# Minibinder edits against a DUF3305 domain-containing protein from Gammaproteobacteria

Target sequence: MQQLDEHKLLQKDESIWPIAFRLVSEEKQVGRWTTLSWTIEDVVLYDQDRVHEIDESKGSYERLLTLYRDERTDYRFNLSSQDPHLFIVCEEENEQLSPLLITAAQSVASSYMDGDYQVLHIKTPLPVQAWMEAFIGRHGELIEFKRKRCKDKKGRSSGN

Starting binder sequence: DKKIFYNVVNVQLRKIKKAKKFLKKNGFDVDGFEKLVDDYIKELKESVKENSDLFIVLIDFSNLLRYILIQFLKEQEEERKEKQ

Computed backbone of the complex, before any changes:
């Protein structure tokens, strides 16, 4: 019997992008204490032509960045900021951190900031920013052109 | 959204107040804790002035406050054990 294939839906589409990353700790001086400070490193966006082996025992993870229509206002707000970010909500147990979810929505990230979780952030990669803009445009919001390029008056003037 | 930012700040302030009550109830060093909190609030204010993304600043402050609470309490408990 083919017990299937639910996990094969873990490919990129218009609303789901698998993102691999590594949780890395380093010692940091905070006042008189040396504590662990956690960061996200080695971010890799899913690419259908590449297979990545994920080993959680070595701090590597893969989580689905999923876009939802009712979060579009958050995505617009995020994309309009000076430095768009993605948020990775993590649980801590015995001084070890593990990721629970990844989100582009500030309202989702903020709901976890009551002290039971640690929220990490990374800069939103440019391909992910474009993907989020396309999602917003498909689902009923104007796509706003945020960038200008001054310099070469020829290349982009017609579309603005 | 301003409302999200305000809610996050209020949560952090309530954590500080709750921690002070716990420290006082258990005879731990409340004054030492307050000095640490004052230092980190000062850093928060400087980060806001540097025109950082305010939401990112609040995330980092929340994570940092969590570390301070955990480490300070551990230190207080270990000092108490050494004196017993």
């Amino acid at each position: 019997m083919q017990q299937l294939d639910e996990h094969k839906l873990l490919q990129k589409d218009e609303s789901i992008w698998p993102i691999a990353f590594r949780l890395v700790s380093e010692e940091k001086q905070v006042g008189r204490w040396t504590t662990l400070s956690w960061t996200i490193e080695d971010v890799v966006l899913y690419d259908q032509d590449r297979v990545h082996e994920i080993d959680e025992s070595k701090g590597s993870y893969e989580r689905l960045l999923t876009l939802y229509r009712d979060e579009r206002t958050d995505y617009r707000f995020n994309l309009s900021s000076q430095d768009p970010h993605l948020f990775i909500v993590c649980e801590e147990e015995n001084e070890q951190l593990s990721p629970l979810l990844i989100t582009a929505a500030q309202s989702v990230a903020s709901s976890y900031m009551d002290g039971d979780y640690q929220v990490l952030h990374i800069k939103t990669p440019l391909p992910v920013q474009a993907w989020m803009e396309a999602f917003i445009g498909r689902h009923g919001e104007l796509i706003e052109f945020k960038r200008k390029r001054c310099k070469d008056k020829k290349g982009r003037s017609s579309g603005n | 959204d301003k409302k999200i930012f305000y809610n996050v700040v209020n949560v952090q302030l309530r954590k500080i107040k709750k921690a002070k009550k716990f420290l006082k109830k258990n005879g731990f060093d409340v004054d030492g804790f307050e000095k640490l909190v004052d230092d980190y609030i000062k850093e928060l204010k400087e980060s806001v002035k540097e025109n950082s993304d305010l939401f990112i600043v609040l995330i980092d402050f929340s994570n940092l406050l969590r570390y301070i609470l955990i480490q300070f309490l551990k230190e207080q408990e270990e000092e108490r054990k050494e004196k017993q």

All structures and binding outcomes described here were computed rather than measured.

## Binder helix 3 and its neighbours

Following p.Leu36Ile in helix 2 and p.Arg66Met, p.Tyr67Leu and p.Gln71Asn in helix 3, predicted binding was essentially unaltered, so the starting design remained the running best. Ile36 and Asn71 still lay against target Trp33. Met66 traded a salt bridge to target Glu92 for packing on target Asp116, Tyr117 and Gln118, while Leu67 lost the hydrogen bonds to target Gln118 and the target Leu36 backbone. These polar links were apparently dispensable or offset.

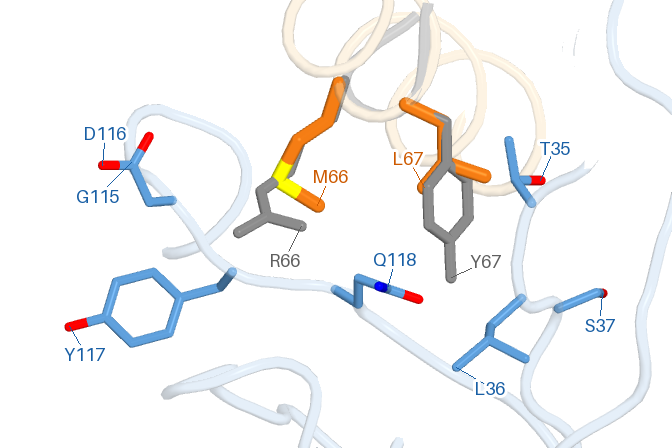
Edits p.Arg66Met and p.Tyr67Leu near target Leu36 and Asp116 to Gln118, with old side chains gray, new ones orange and target residues blue. The close-ups each come from a single predicted structure, whose polar contacts are dashed; the description keeps to bonds found in a majority of the models.

What p.Ser52Gly did was leave predicted binding about as it was, and it was not kept. Neither residue at this loop position made steady contact with the target.

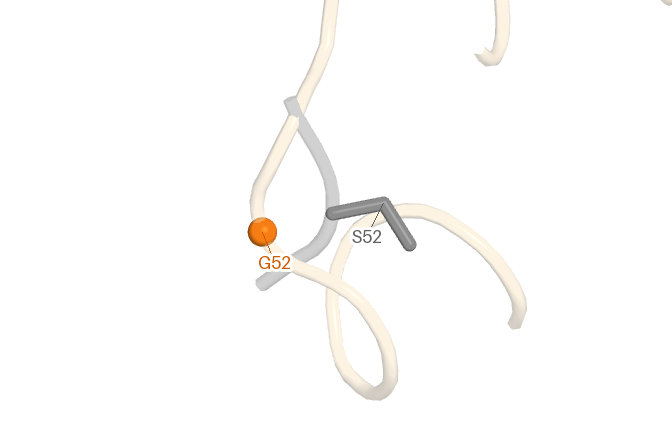
Edit p.Ser52Gly, with no target residue close enough to draw.

As for p.Ile59Leu, p.Leu64Met, p.Arg66Ser and p.Glu75Asp, all in helix 3, the binder ended up binding worse in the prediction. Leu59 still packed on target Phe87, Met113 and Val119, adding target His121. Met64 stayed on target Val30, and Asp75 kept the bonds to target Arg32 and Trp33. Ser66 lost touch with the target and binder Phe5 left target Phe77, but no edit could be singled out.

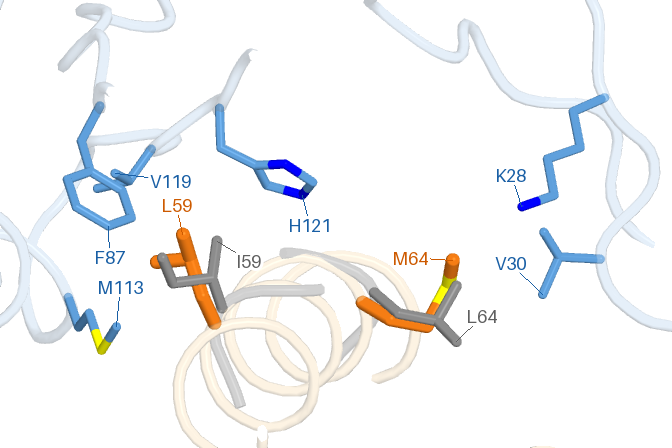
Edits p.Ile59Leu and p.Leu64Met with target Val30, Phe87, Met113, Val119 and His121.

## Around target Phe87 and His121

Predicted binding, given p.Phe5Tyr and p.Gln12Met in helix 1 and p.Phe55Tyr and p.Asp60Tyr in helix 3, dropped sharply, and no reliable complex emerged. Binder Phe5 had rested on target Phe77, Phe55 on target Phe87, Gln106 and Ser110, and Asp60 on target His121. Added hydroxyls or bulk may have crowded these sites.

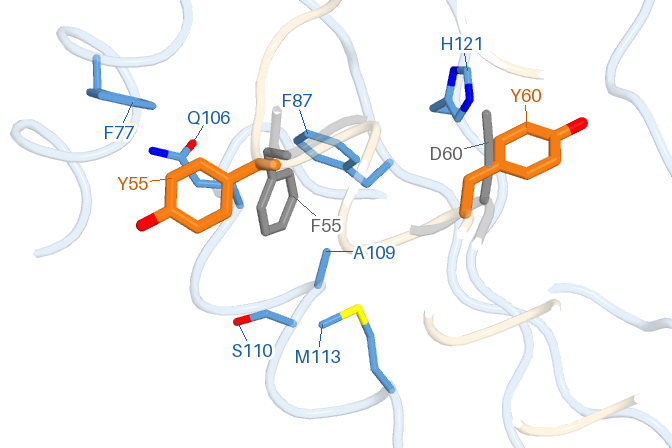
Edits p.Phe55Tyr and p.Asp60Tyr with target Phe87, Gln106, Ser110 and His121.

Computed affinity after p.Asp60Ser stood about level with that of the running best, which was retained. Serine gave up the hydrogen bond and packing with target His121, and binder Ile56 left target Phe87. New contacts, including binder Phe55 on target Met113 and Ile68 on target Trp33, may have compensated.

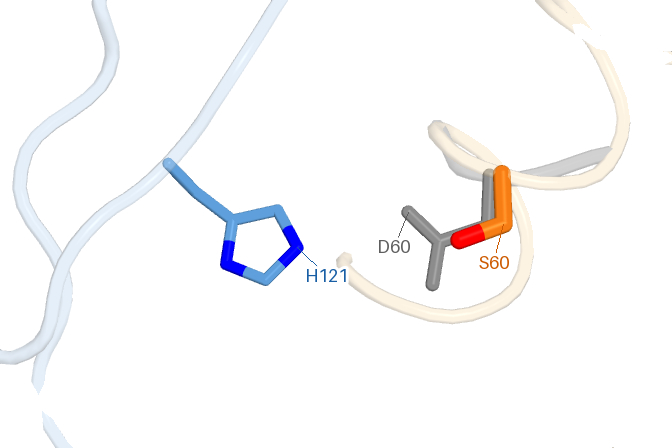
Edit p.Asp60Ser beside target His121.

## Around target Trp33 and Met113

Following p.Leu64Val, p.Arg66Lys, p.Ile68Tyr and p.Glu75Leu in helix 3, predicted binding was greatly reduced, with no dependable placement of the binder. Leucine could not reproduce Glu75's salt bridge to target Arg32 or its hydrogen bond to target Trp33. Tyr68 also added bulk where isoleucine had only grazed target Val30 and Trp33. Either could have contributed.

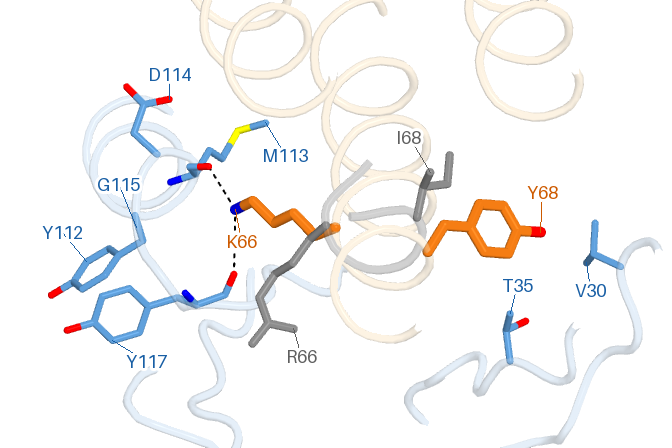
Edits p.Arg66Lys and p.Ile68Tyr with target Val30, Thr35 and Tyr112 to Gly115.

What p.Val8Tyr, p.Ser62Tyr, p.Asn63His and p.Lys74Tyr did was reduce predicted binding severely, leaving the complex uncertain. Val8 in helix 1 had packed on target Met113, and Ser62 in helix 3 had brushed it, so the new rings may have competed for room. His63 also replaced an asparagine that had hydrogen-bonded to the target Val119 backbone.

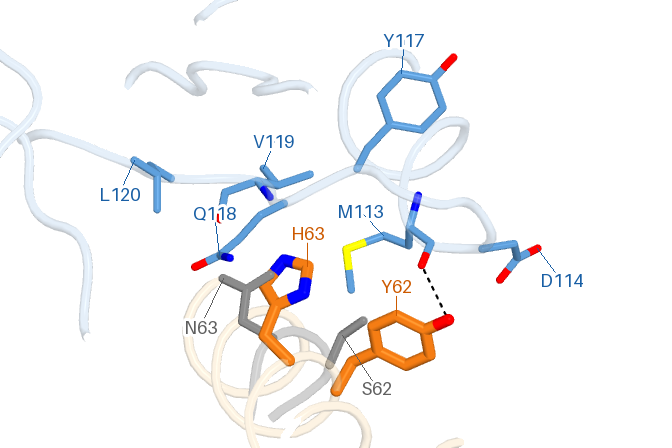
Edits p.Asn63His and p.Ser62Tyr with target Met113, Tyr117, Gln118 and Val119.

As for p.Lys15Tyr, p.Asn51Val, p.Leu58Met and p.Glu75Leu, the binder was predicted to bind far worse. Tyr15 in helix 1 lay on target Asp114 and Gly115 but lacked lysine's charge and its hydrogen bond to the target Met113 backbone. Leu75 lost the bonds to target Arg32 and Trp33, and binder Gln71 slipped off that tryptophan. Positions 51 and 58 had little or no target contact before or after, making the lost charges the likelier cause.

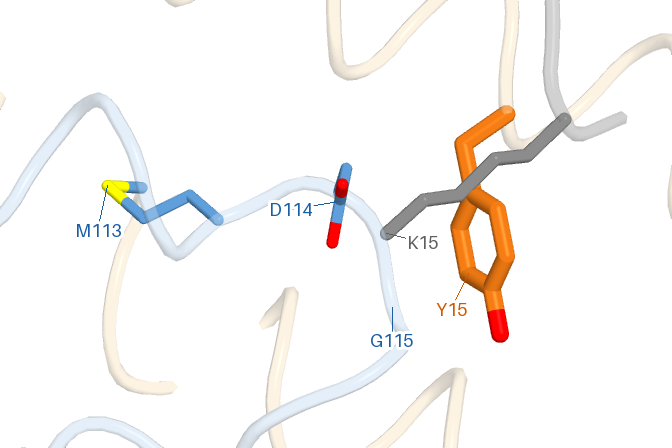
Edit p.Lys15Tyr with target Met113, Asp114 and Gly115.

Predicted binding, given p.Ile59Glu alone, fell steeply, and no trustworthy arrangement was found. Ile59 in helix 3 had packed against target Phe87, Met113 and Val119. Burying a carboxylate in this hydrophobic patch would probably strip it of water without offering a countercharge.

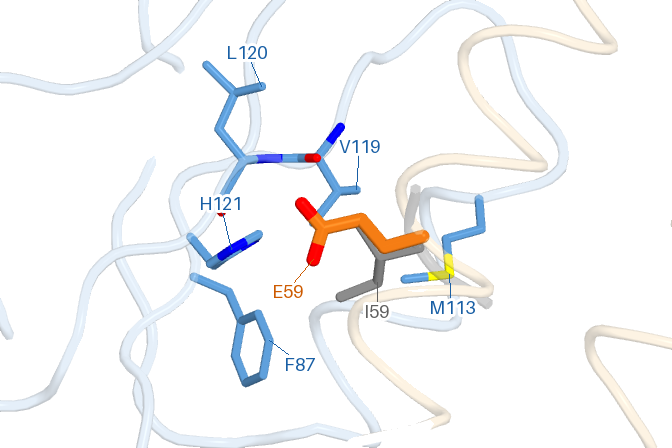
Edit p.Ile59Glu with target Phe87, Met113, Val119 and His121.

Modelled affinity after p.Ser62Tyr alone stood below that of the running best. The tyrosine packed on target Met113, Gly115 and Tyr117 and hydrogen-bonded to the backbone of the latter two. However, binder Phe5, Val11 and Ile56 lost their contacts with target Phe77, Asp114 and Phe87, respectively. The ring may have gained its local contacts by shifting the binder's seating.

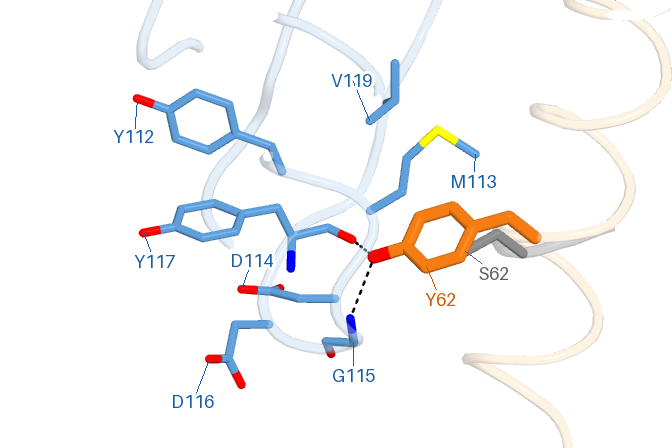
Edit p.Ser62Tyr with target Met113, Gly115 and Tyr117.

## Binder helix 3 and the loops

Following p.Asp60Gln, p.Ser62Ala, p.Lys74His and p.Glu75Asp, predicted binding was reduced. Gln60 lost the hydrogen bond to target His121, while Ala62 and His74 gave up faint contacts with target Met113 and Glu95. Asp75 kept its bonds to target Arg32 and Trp33. Since p.Asp60Ser had shed the same histidine bond without penalty, the contacts did not clearly explain the decline.

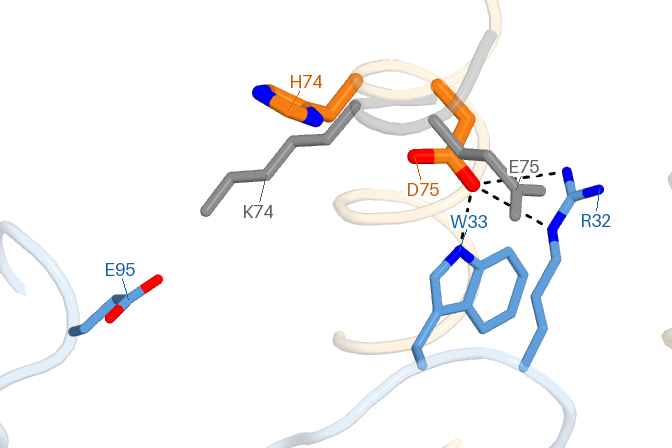
Edits p.Glu75Asp and p.Lys74His with target Arg32, Trp33 and Glu95.

What p.Asp1Asn, p.Asp53Asn, p.Tyr67Lys and p.Gln71Asn did was boost predicted binding, and all four were carried into a new running best. Asn53, in the loop before helix 3, gained a hydrogen bond to the target Asp83 backbone. Lys67 kept the bond to the target Leu36 backbone but left target Gln118, Asn71 stayed on target Trp33, and Asn1 only skimmed target Phe77. Removing negative charge near target Asp83 plausibly helped, although no edit was tested alone.

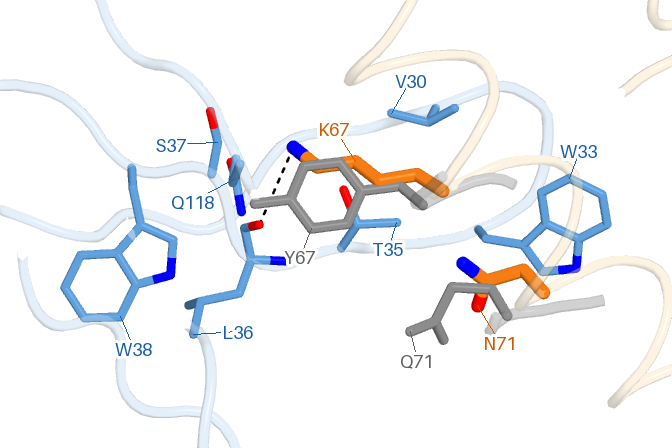
Edits p.Tyr67Lys and p.Gln71Asn with target Trp33, Leu36 and Gln118.

As for p.Tyr40Leu, p.Phe55Gln, p.Ile56Gln and p.Glu75Pro, the binder ended up with far weaker predicted binding and no credible docking position. Leu40 in helix 2 lacked the hydroxyl suited to bonding the target Gly31 backbone. The glutamines replaced nonpolar side chains that had covered target Phe87, His85 and His121. Proline removed the charge facing target Arg32 and could have distorted helix 3.

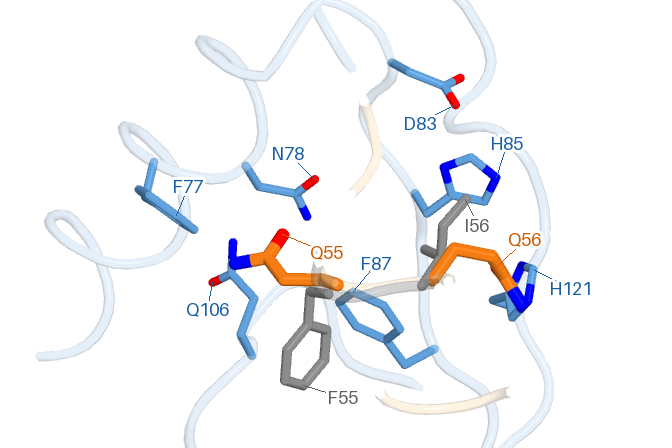
Edits p.Phe55Gln and p.Ile56Gln, laid onto the earlier design's pose, with target His85, Phe87, Gln106 and His121.

## Around target Asp114 and Asp83

Predicted binding, given p.Lys15Arg, rose, and this variant became the running best. Lysine had hydrogen-bonded to the target Met113 backbone, whereas arginine lay against target Asp114 and binder Gln12 took over the backbone bond. Binder Val8 gained packing on target Ser110, and Phe55 on target Met113. Arginine thus kept a positive charge beside the acidic loop and may have let helix 1 settle better.

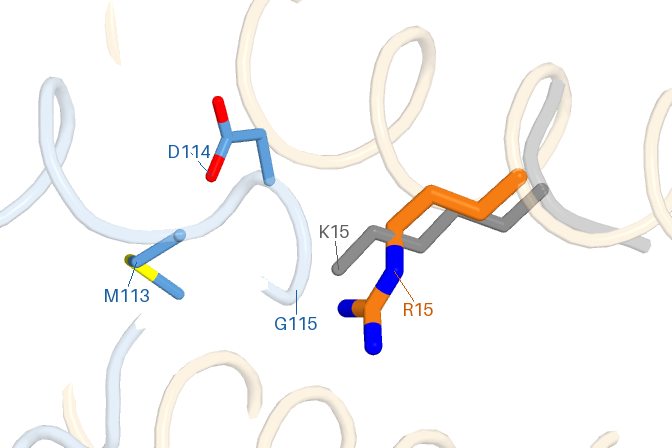
Edit p.Lys15Arg with target Met113, Asp114 and Gly115.

Predicted affinity after p.Ile56Arg stood below that of the running best. Arginine kept the packing on target His85 and His121 and added a salt bridge to target Asp83. That bridge may not have repaid the cost of confining a flexible, charged side chain where a compact hydrophobic one had sat.

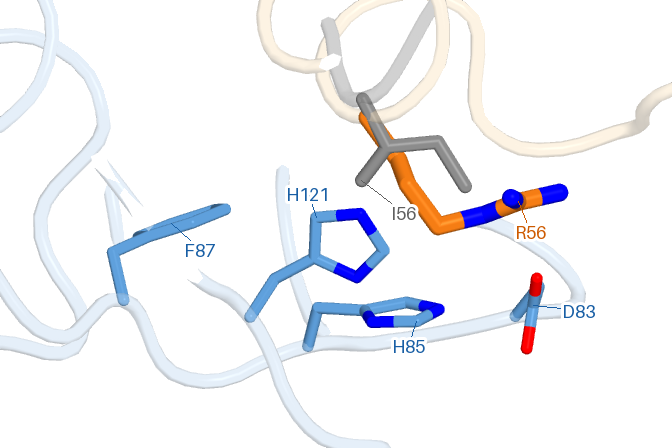
Edit p.Ile56Arg with target Asp83, His85, Phe87 and His121.

## The binder's N-terminus and mid-helix 3

Following p.Asn1Gln, p.Leu64Glu, p.Arg66Met and p.Lys67Leu, predicted binding was reduced. Gln1 gained a hydrogen bond to target Asp74, and Glu64 exchanged packing on target Val30 for a salt bridge to target Lys28. Met66 lost the links to target Glu92 and Gly115, and Leu67 swapped the target Leu36 backbone bond for packing on target Val30. Binder Tyr40 also lost its bond to target Gly31. Met66 and Leu67 had been tolerated in the first step, so Glu64 or the changed context may have been responsible.

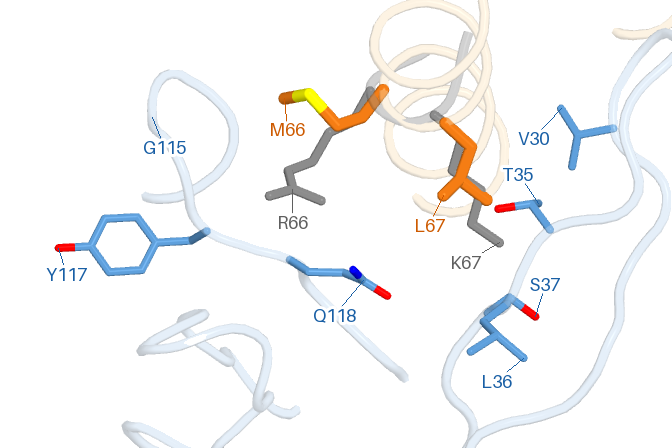
Edits p.Lys67Leu and p.Arg66Met with target Val30, Leu36, Gly115 and Tyr117.

## The interface as a whole

The best design overall carried p.Asp1Asn, p.Lys15Arg, p.Asp53Asn, p.Tyr67Lys and p.Gln71Asn. Its interface was modelled with confidence, and it was predicted to bind far better than the starting design.

Final binder sequence: NKKIFYNVVNVQLRRIKKAKKFLKKNGFDVDGFEKLVDDYIKELKESVKENSNLFIVLIDFSNLLRKILINFLKEQEEERKEKQ

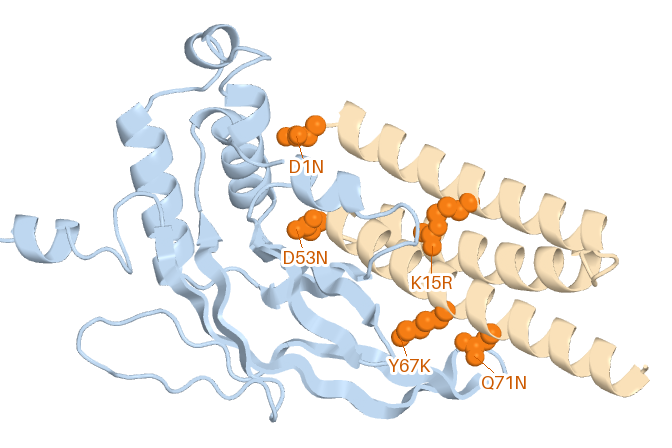
The whole final complex, with the target pale blue, the binder pale orange and side chains that differ from the start as orange spheres.

The predictions favored a hydrophobic centre, with binder Phe55, Ile56 and Ile59 covering target His85, Phe87, Met113, Val119 and His121. Beside it they favored compact residues at binder positions 8 and 62, and arginine at position 15 against target Asp114. They also favored, as part of a group of edits, neutral Asn53 by target Asp83 and Lys67 reaching the target Leu36 backbone. Binder Glu75 gripped target Arg32 and Trp33, and every variant replacing it fared worse in the models, though it was never changed alone. Positions 52 and 60 tolerated smaller residues.

The predictions argued against charge at binder positions 56 and 59 and against a bulky ring at position 62, even where the edit added a salt bridge or hydrogen bonds.